# Designing a minibinder against a bS18 acetyltransferase

The target is [ribosomal protein bS18]-alanine N-acetyltransferase from Corallincola.

Target sequence: MSQIAIELRELVAADIAAVMHIEQRSHSHPAAESNILPSLTGADISIAAVNDGQVIGFYIASQVLDEVTLTDIAVLPEFQGQGIGRRLLVDMLTRAEAAGGKHLFLEVRASNMAAQALYRSEGFNELGVRHGYYPGADGREDAVIMGTSLAL

Starting binder: MRVIEEIEKNVLEALRIFKEKYPEEYEEFKKAEKEGRLDRLALRVRAIFYTLVNNLNKKLAKRLGVRYGDLVDLQMEVQEKVKREVLKR

Modelled complex:
């Protein structure tokens, strides 16, 4: 597979416009800026994927004690399918472990088979389902809860 | 040994490790499985078994010279079967 040059760095508040652009183009029900901005200025783990000076992807994870939750991950549509999502996920696992994280969790739309396959390949397992958790085009959509532990 | 048999062995070993190293969590997990209420357990407790299986099969993937992702579908099928057989006794 072809690979483009990607640098990972911490997000800062000045990145909010780029982050919101990606969020709005990558998710059918994007989070509001007021919900994302605190993660860029607070204690959350927030990382940009940068190509040629442009933020093209990001993730946000929160950590409470030894539990880490991947709360958002997105890549600009024109940059998808190039392994950037996997690189962001691996970076999150690495940083979480370094920061004392022992248990990692995420929620993903049941229809998002590509993301679920990515997560399984990195050691996440389906732990449960939240029925009707996400809004969808034809009503509500289930969330699959996935997780893994690093303490082993 | 065939790959499916190695995965079965690893799932059994994961259950042994779970019971030995996390005995309180193991008994809660076992009881919940028998009673059909795994969805009521804390996510951390639910994840222990699966993570232990993953760790053993990542080592298996290395020994076989394949990616762990190549084993995941078979692992998912086998782990659920072995889990049910062992924990519902």
């Amino acid at each position: 597979m072809s690979q483009i040059a990607i640098e990972l760095r911490e997000l800062v508040a000045a990145d909010i416009a780029a982050v919101m652009h990606i969020e709005q183009r990558s998710h059918s029900h994007p989070a509001a800026e007021s919900n994302i901005l605190p993660s860029l200025t607070g204690a959350d783990i927030s990382i940009a994927a940068v190509n040629d000076g442009q933020v093209i992807g990001f993730y946000i994870a929160s950590q409470v004690l030894d539990e880490v939750t991947l709360t958002d991950i997105a890549v600009l549509p024109e940059f998808q399918g190039q392994g950037i999502g996997r690189r962001l996920l691996v970076d999150m696992l690495t940083r979480a472990e370094a920061a004392g994280g022992k248990h990692l969790f995420l929620e993903v739309r049941a229809s998002n088979m590509a993301a679920q396959a990515l997560y399984r390949s990195e050691g996440f397992n389906e732990l449960g389902v939240r029925h009707g958790y996400y809004p969808g085009a034809d009503g509500r959509e289930d969330a699959v809860i996935m997780g893994t532990s690093l303490a082993l | 040994m065939r790959v499916i048999e190695e995965i079965e062995k690893n799932v059994l070993e994961a259950l042994r490790i779970f019971k030995e190293k996390y005995p309180e969590e193991y008994e809660e997990f076992k009881k919940a499985e028998k009673e059909g209420r795994l969805d009521r357990l804390a996510l951390r407790v639910r994840a222990i078994f699966y993570t232990l299986v993953n760790n053993l099969n990542k080592k298996l993937a290395k020994r076989l010279g394949v990616r762990y992702g190549d084993l995941v579908d078979l692992q998912m099928e086998v782990q659920e079967k072995v889990k049910r057989e062992v924990l519902k006794r």

None of these binders has been made or assayed, so every structure and binding effect here is a prediction.

## Helix 3 and the target's strands

The first variant combines A47H and T51A in the binder's helix 3. A47 rests against target L127, while T51 hydrogen-bonds to the backbone of target S149 and contacts L152. Computed binding goes down sharply, and the variant cannot be placed reliably on the target. Histidine's ring may fit poorly, and alanine cannot make threonine's hydrogen bond, but the pair doesn't separate these effects.

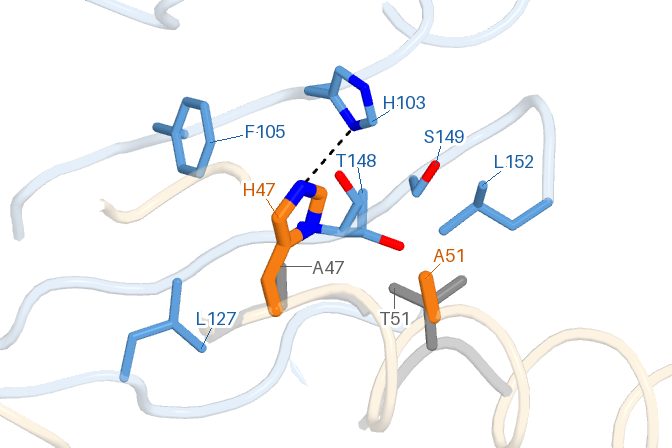
A47H and T51A near target H103, F105, L127 and S149, with old side chains in gray, new ones in orange and target residues in blue. Dashes in these pictures mark polar contacts in a single prediction; the text goes by what most predictions agree on, which may be fewer bonds.

A47F changes only the alanine beside target L127. It comes out behind the incumbent, still the starting design, in the prediction, with no dependable binding arrangement. Phenylalanine is hydrophobic like that leucine, so the trouble may be the shape of its broad, rigid ring.

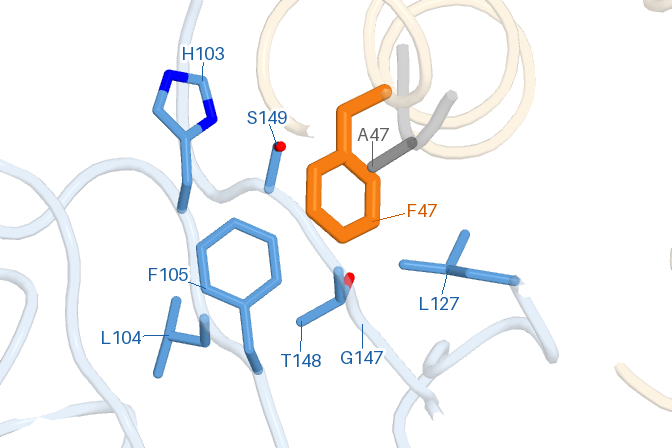
A47F with target H103, F105, L127 and G147 to S149.

Y50F removes the hydroxyl from a binder tyrosine lying against target N125 and L127. The change is predicted to be tolerated, with no real gain, and the incumbent stays. F50 keeps the same partners, suggesting that the ring provides the contact and the hydroxyl adds little.

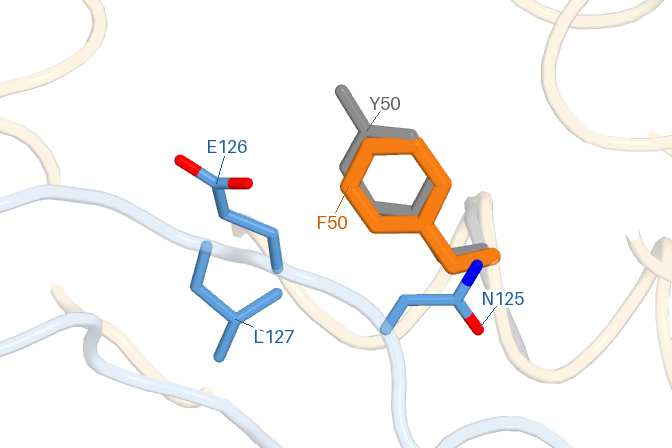
Y50F beside target N125, E126 and L127.

Next come L43W and T51N. Binder L43 sits in a hydrophobic patch formed by target F105, L127 and I145, and T51 bonds to the target's S149 backbone. The pair is predicted to be severely damaging, and its placement becomes uncertain. Tryptophan may not match a space that suits leucine, and asparagine offers different hydrogen-bond geometry from threonine. Either could be responsible.

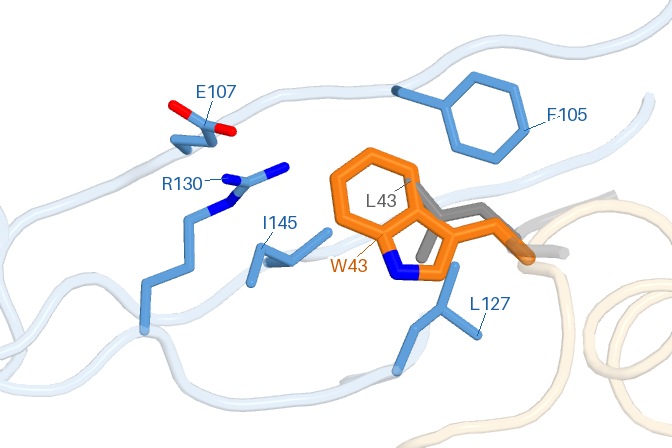
L43W among target F105, E107, L127, R130 and I145.

L43T puts a smaller, more polar residue against that same patch. It comes with K58S, at a binder lysine that only grazes target E122 and G123. This variant falls far behind in the prediction and has no trustworthy docked structure. Lost hydrophobic contact at 43 seems the likelier cause, given how peripheral K58 is, though neither change is isolated.

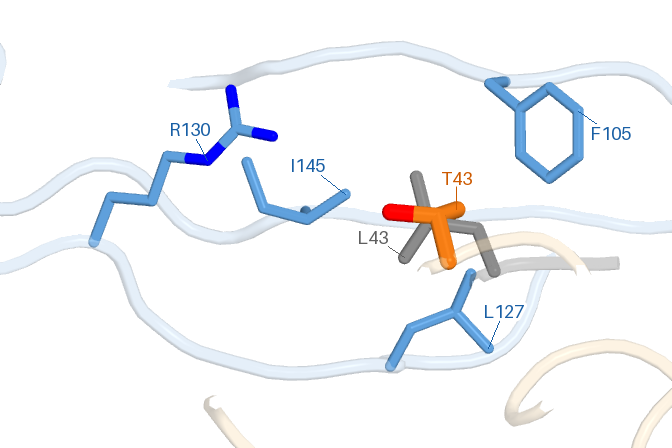
L43T facing target F105, L127, R130 and I145.

T51R replaces the threonine next to target S149 and L152, while Y68L replaces a helix 4 tyrosine that brushes target R120, S121 and G123. Computed binding drops steeply, leaving no reliable contacts to inspect. A long, charged arginine could be hard to accommodate so near the target's backbone, but losing the tyrosine may also matter.

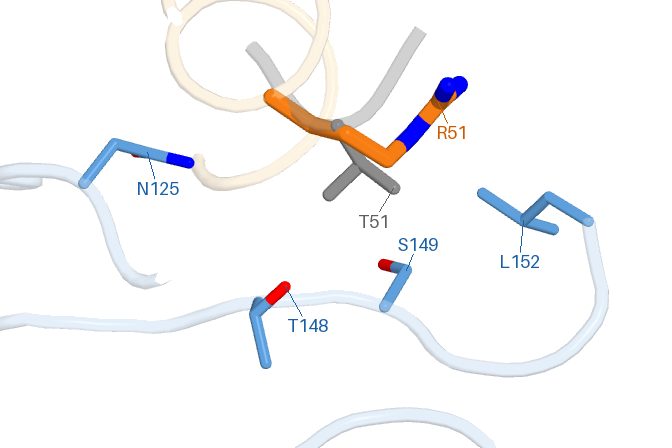
T51R with target N125, T148, S149 and L152.

## Around the target's G123 and L152

Y22D alters a binder loop residue touching target L152. It is paired with N54A, at an asparagine that hydrogen-bonds to target N125 and the backbone of G123. Computed binding holds about level, so neither change is kept. D22 has no persistent target contact and A54 only skims its former partners, while binder N55 gains a hydrogen bond to the L152 backbone. Either the lost contacts are worth little or the new bond compensates.

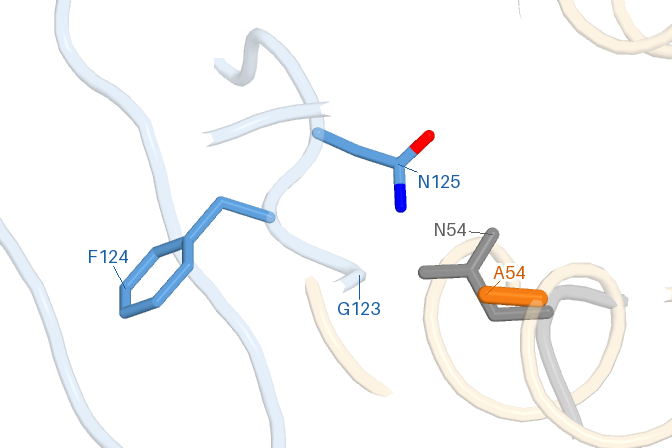
N54A beside target G123, F124 and N125.

L43T returns, now with L52W. The two binder leucines cover the target's F105/L127/I145 patch and its L152, respectively. The result is far behind the incumbent in the prediction, with no well-defined complex. Both variants containing L43T fare badly, which casts suspicion on the threonine and leaves the effect of W52 unknown.

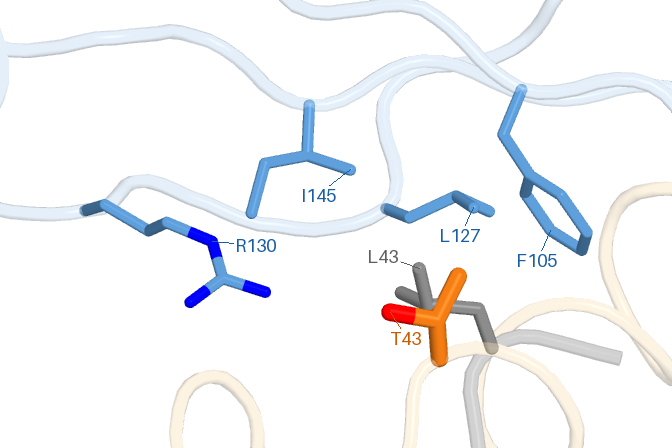
L43T with target F105, L127, R130 and I145.

T51D and L52E put acids at neighboring binder positions that both contact target L152, with T51 also bonding to the S149 backbone. Together they are predicted to be highly damaging, and the binder's position is unresolved. Carboxylates are costly to strip of water and make poor partners for leucine, which plausibly explains the loss.

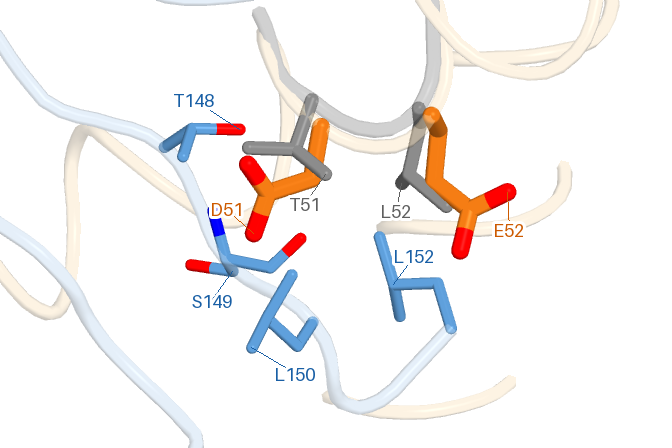
T51D and L52E, laid onto the earlier design's pose, near target T148, S149, L150 and L152.

## Beside the target's H103 and F105

R44Q removes the charge from a binder arginine resting on target H103. Computed binding is essentially unchanged, and the incumbent remains. Q44 touches both H103 and F105 on the target, so the contact apparently doesn't depend on a positive charge.

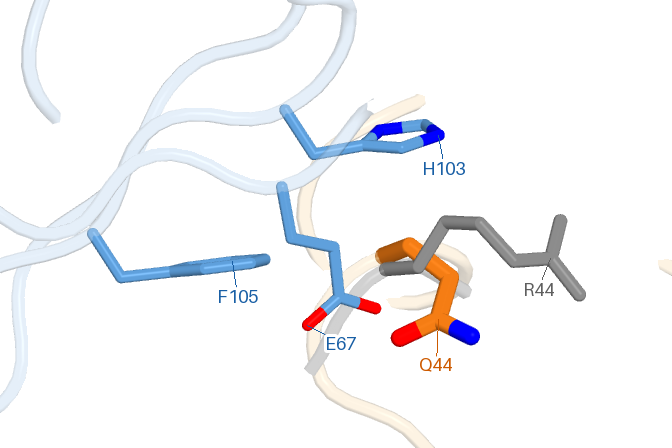
R44Q near target E67, H103 and F105.

L43A trims the binder leucine that meets target F105, L127 and I145 down to a methyl group. On its own, it sends computed binding far down, and no convincing complex emerges. This isolates position 43. Alanine probably leaves the patch underfilled, and the tryptophan and threonine variants are also consistent with a need for leucine's size and shape.

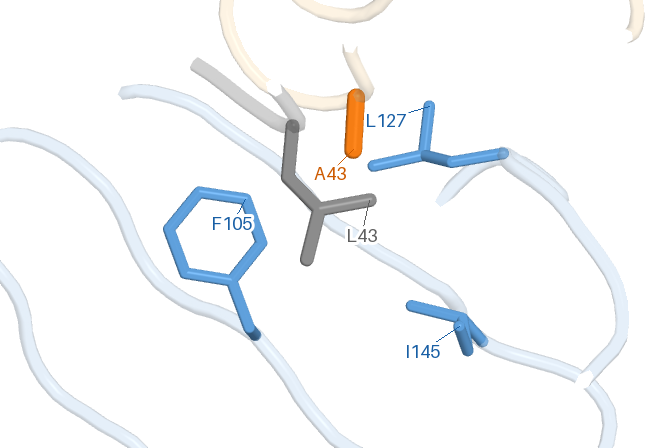
L43A opposite target F105, L127 and I145.

R44F replaces the arginine on target H103, and K59E reverses the charge of a binder residue with no lasting target contact. The variant comes out far ahead in the prediction and becomes the incumbent, carrying both changes forward. F44 still lies against H103, and E59 stays clear of the target.

The new contacts appear elsewhere: binder L38 meets target G128, binder R40 forms a salt bridge with target E67, and binder Q79 hydrogen-bonds to target N125. An aromatic ring against histidine may seat the helix better, while E59 could act through overall charge or helix stability. Neither change can take the credit alone.

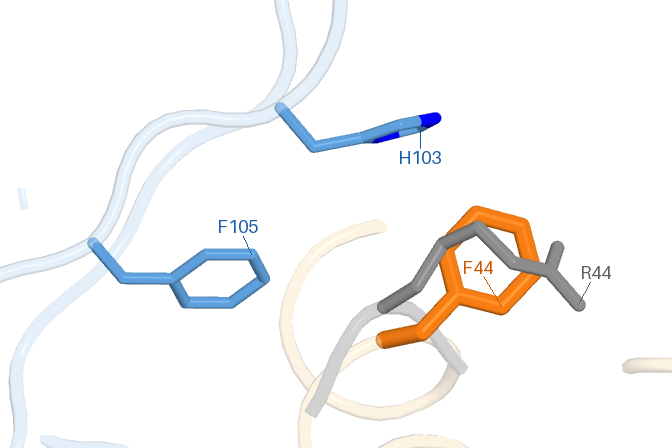
R44F beside target H103 and F105.

## Helix 4 and the middle of helix 3

Y68G strips the side chain from the binder tyrosine that lightly contacts target R120, S121 and G123. Computed binding goes down relative to the new incumbent. G68 loses touch with the target, although binder L38 gains contact with target R130, including a hydrogen bond through its own backbone. The contacts alone don't explain the drop. Glycine may destabilize helix 4, or the tyrosine may help support the fold.

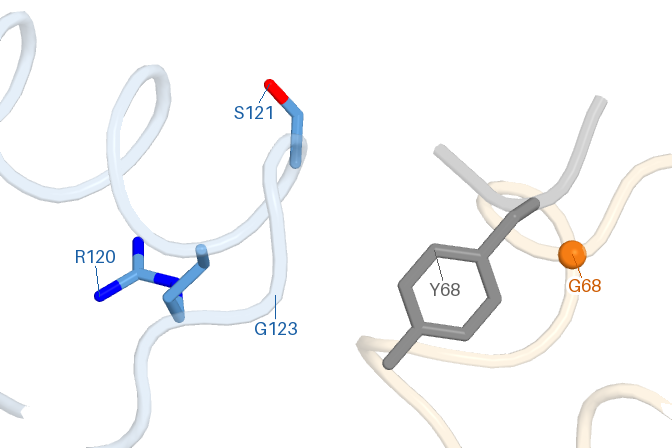
Y68G near target R120, S121 and G123.

A47L enlarges the binder alanine that contacts target L127 in the starting design. The change is predicted to be advantageous and joins the incumbent. L47 reaches target H103, F105, G147, T148 and S149, and binder L38 picks up target R130. Meanwhile, binder T51 loses its hydrogen bond to the target's S149 backbone.

Leucine probably fills space that alanine leaves empty, with a flexible, branched shape that fits where the rings of histidine and phenylalanine may not. Those rings were tried before R44F and K59E, however, so the comparison is imperfect.

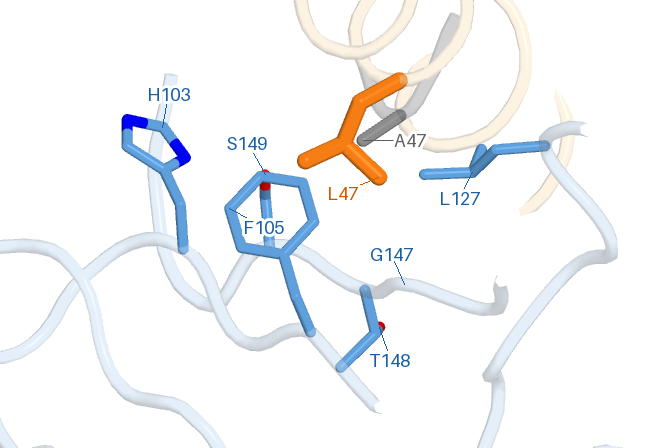
A47L among target H103, F105, L127 and G147 to S149.

L71I changes a helix 4 residue that has no consistent contact with the target. It comes out even with the incumbent in the prediction and is not kept. I71 also stays off the interface, so this conservative swap has little opportunity to affect binding directly.

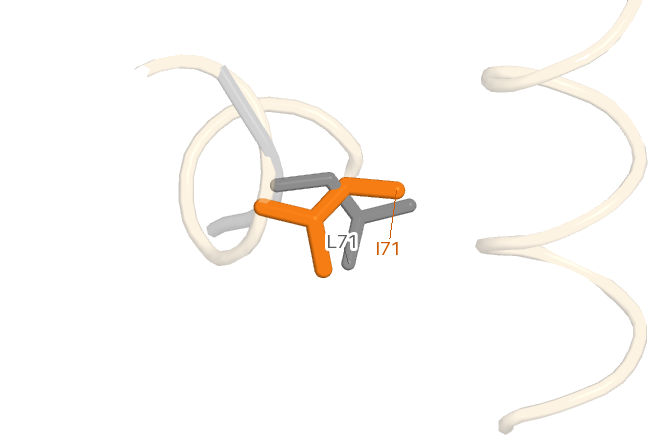
L71I, with no target residue close enough to be drawn.

## What the target wants

The best design carries R44F, A47L and K59E. It comes out far ahead of the starting binder in the prediction, with a confidently modelled interface.

Final binder: MRVIEEIEKNVLEALRIFKEKYPEEYEEFKKAEKEGRLDRLALFVRLIFYTLVNNLNKELAKRLGVRYGDLVDLQMEVQEKVKREVLKR

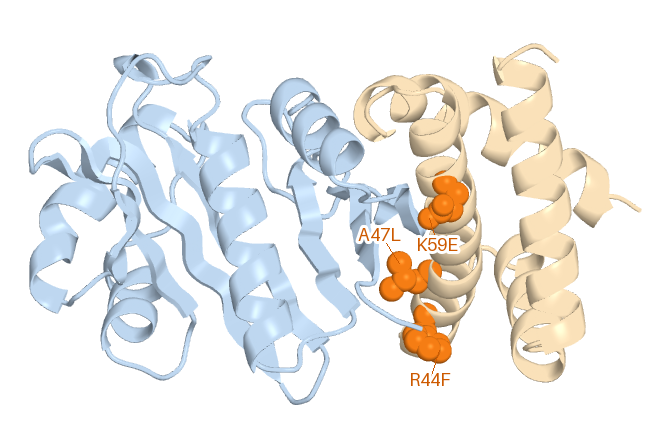
The final complex, with the target in pale blue, the binder in pale orange and side chains that differ from the start as orange spheres.

The predictions favor a helix laying hydrophobic side chains across the target's strands. On the binder, that means leucine at 43 against target L127 and I145, and leucine at 47 between target H103, F105 and G147 to S149. Phenylalanine at 44, against target H103, is favored in combination with E59. Position 50 accepts either tyrosine or phenylalanine over target N125 and L127. T51 and L52 near target L152 are sensible to keep: every variant altering them does far worse, though each includes a second change.

Polar contacts surround this core in the final model. Binder R40 and D73 form salt bridges with target E67 and R120, binder R46 bonds to the target's L127 backbone, and binder N54 and Q79 bond to target N125. Of these, only N54 is varied, and its loss alongside Y22D is tolerated.

The predictions argue against shrinking L43, placing phenylalanine at 47 or putting glycine at 68. With less certainty, because the changes come in pairs, they also discourage tryptophan at 43, histidine at 47 and charged side chains at 51 and 52.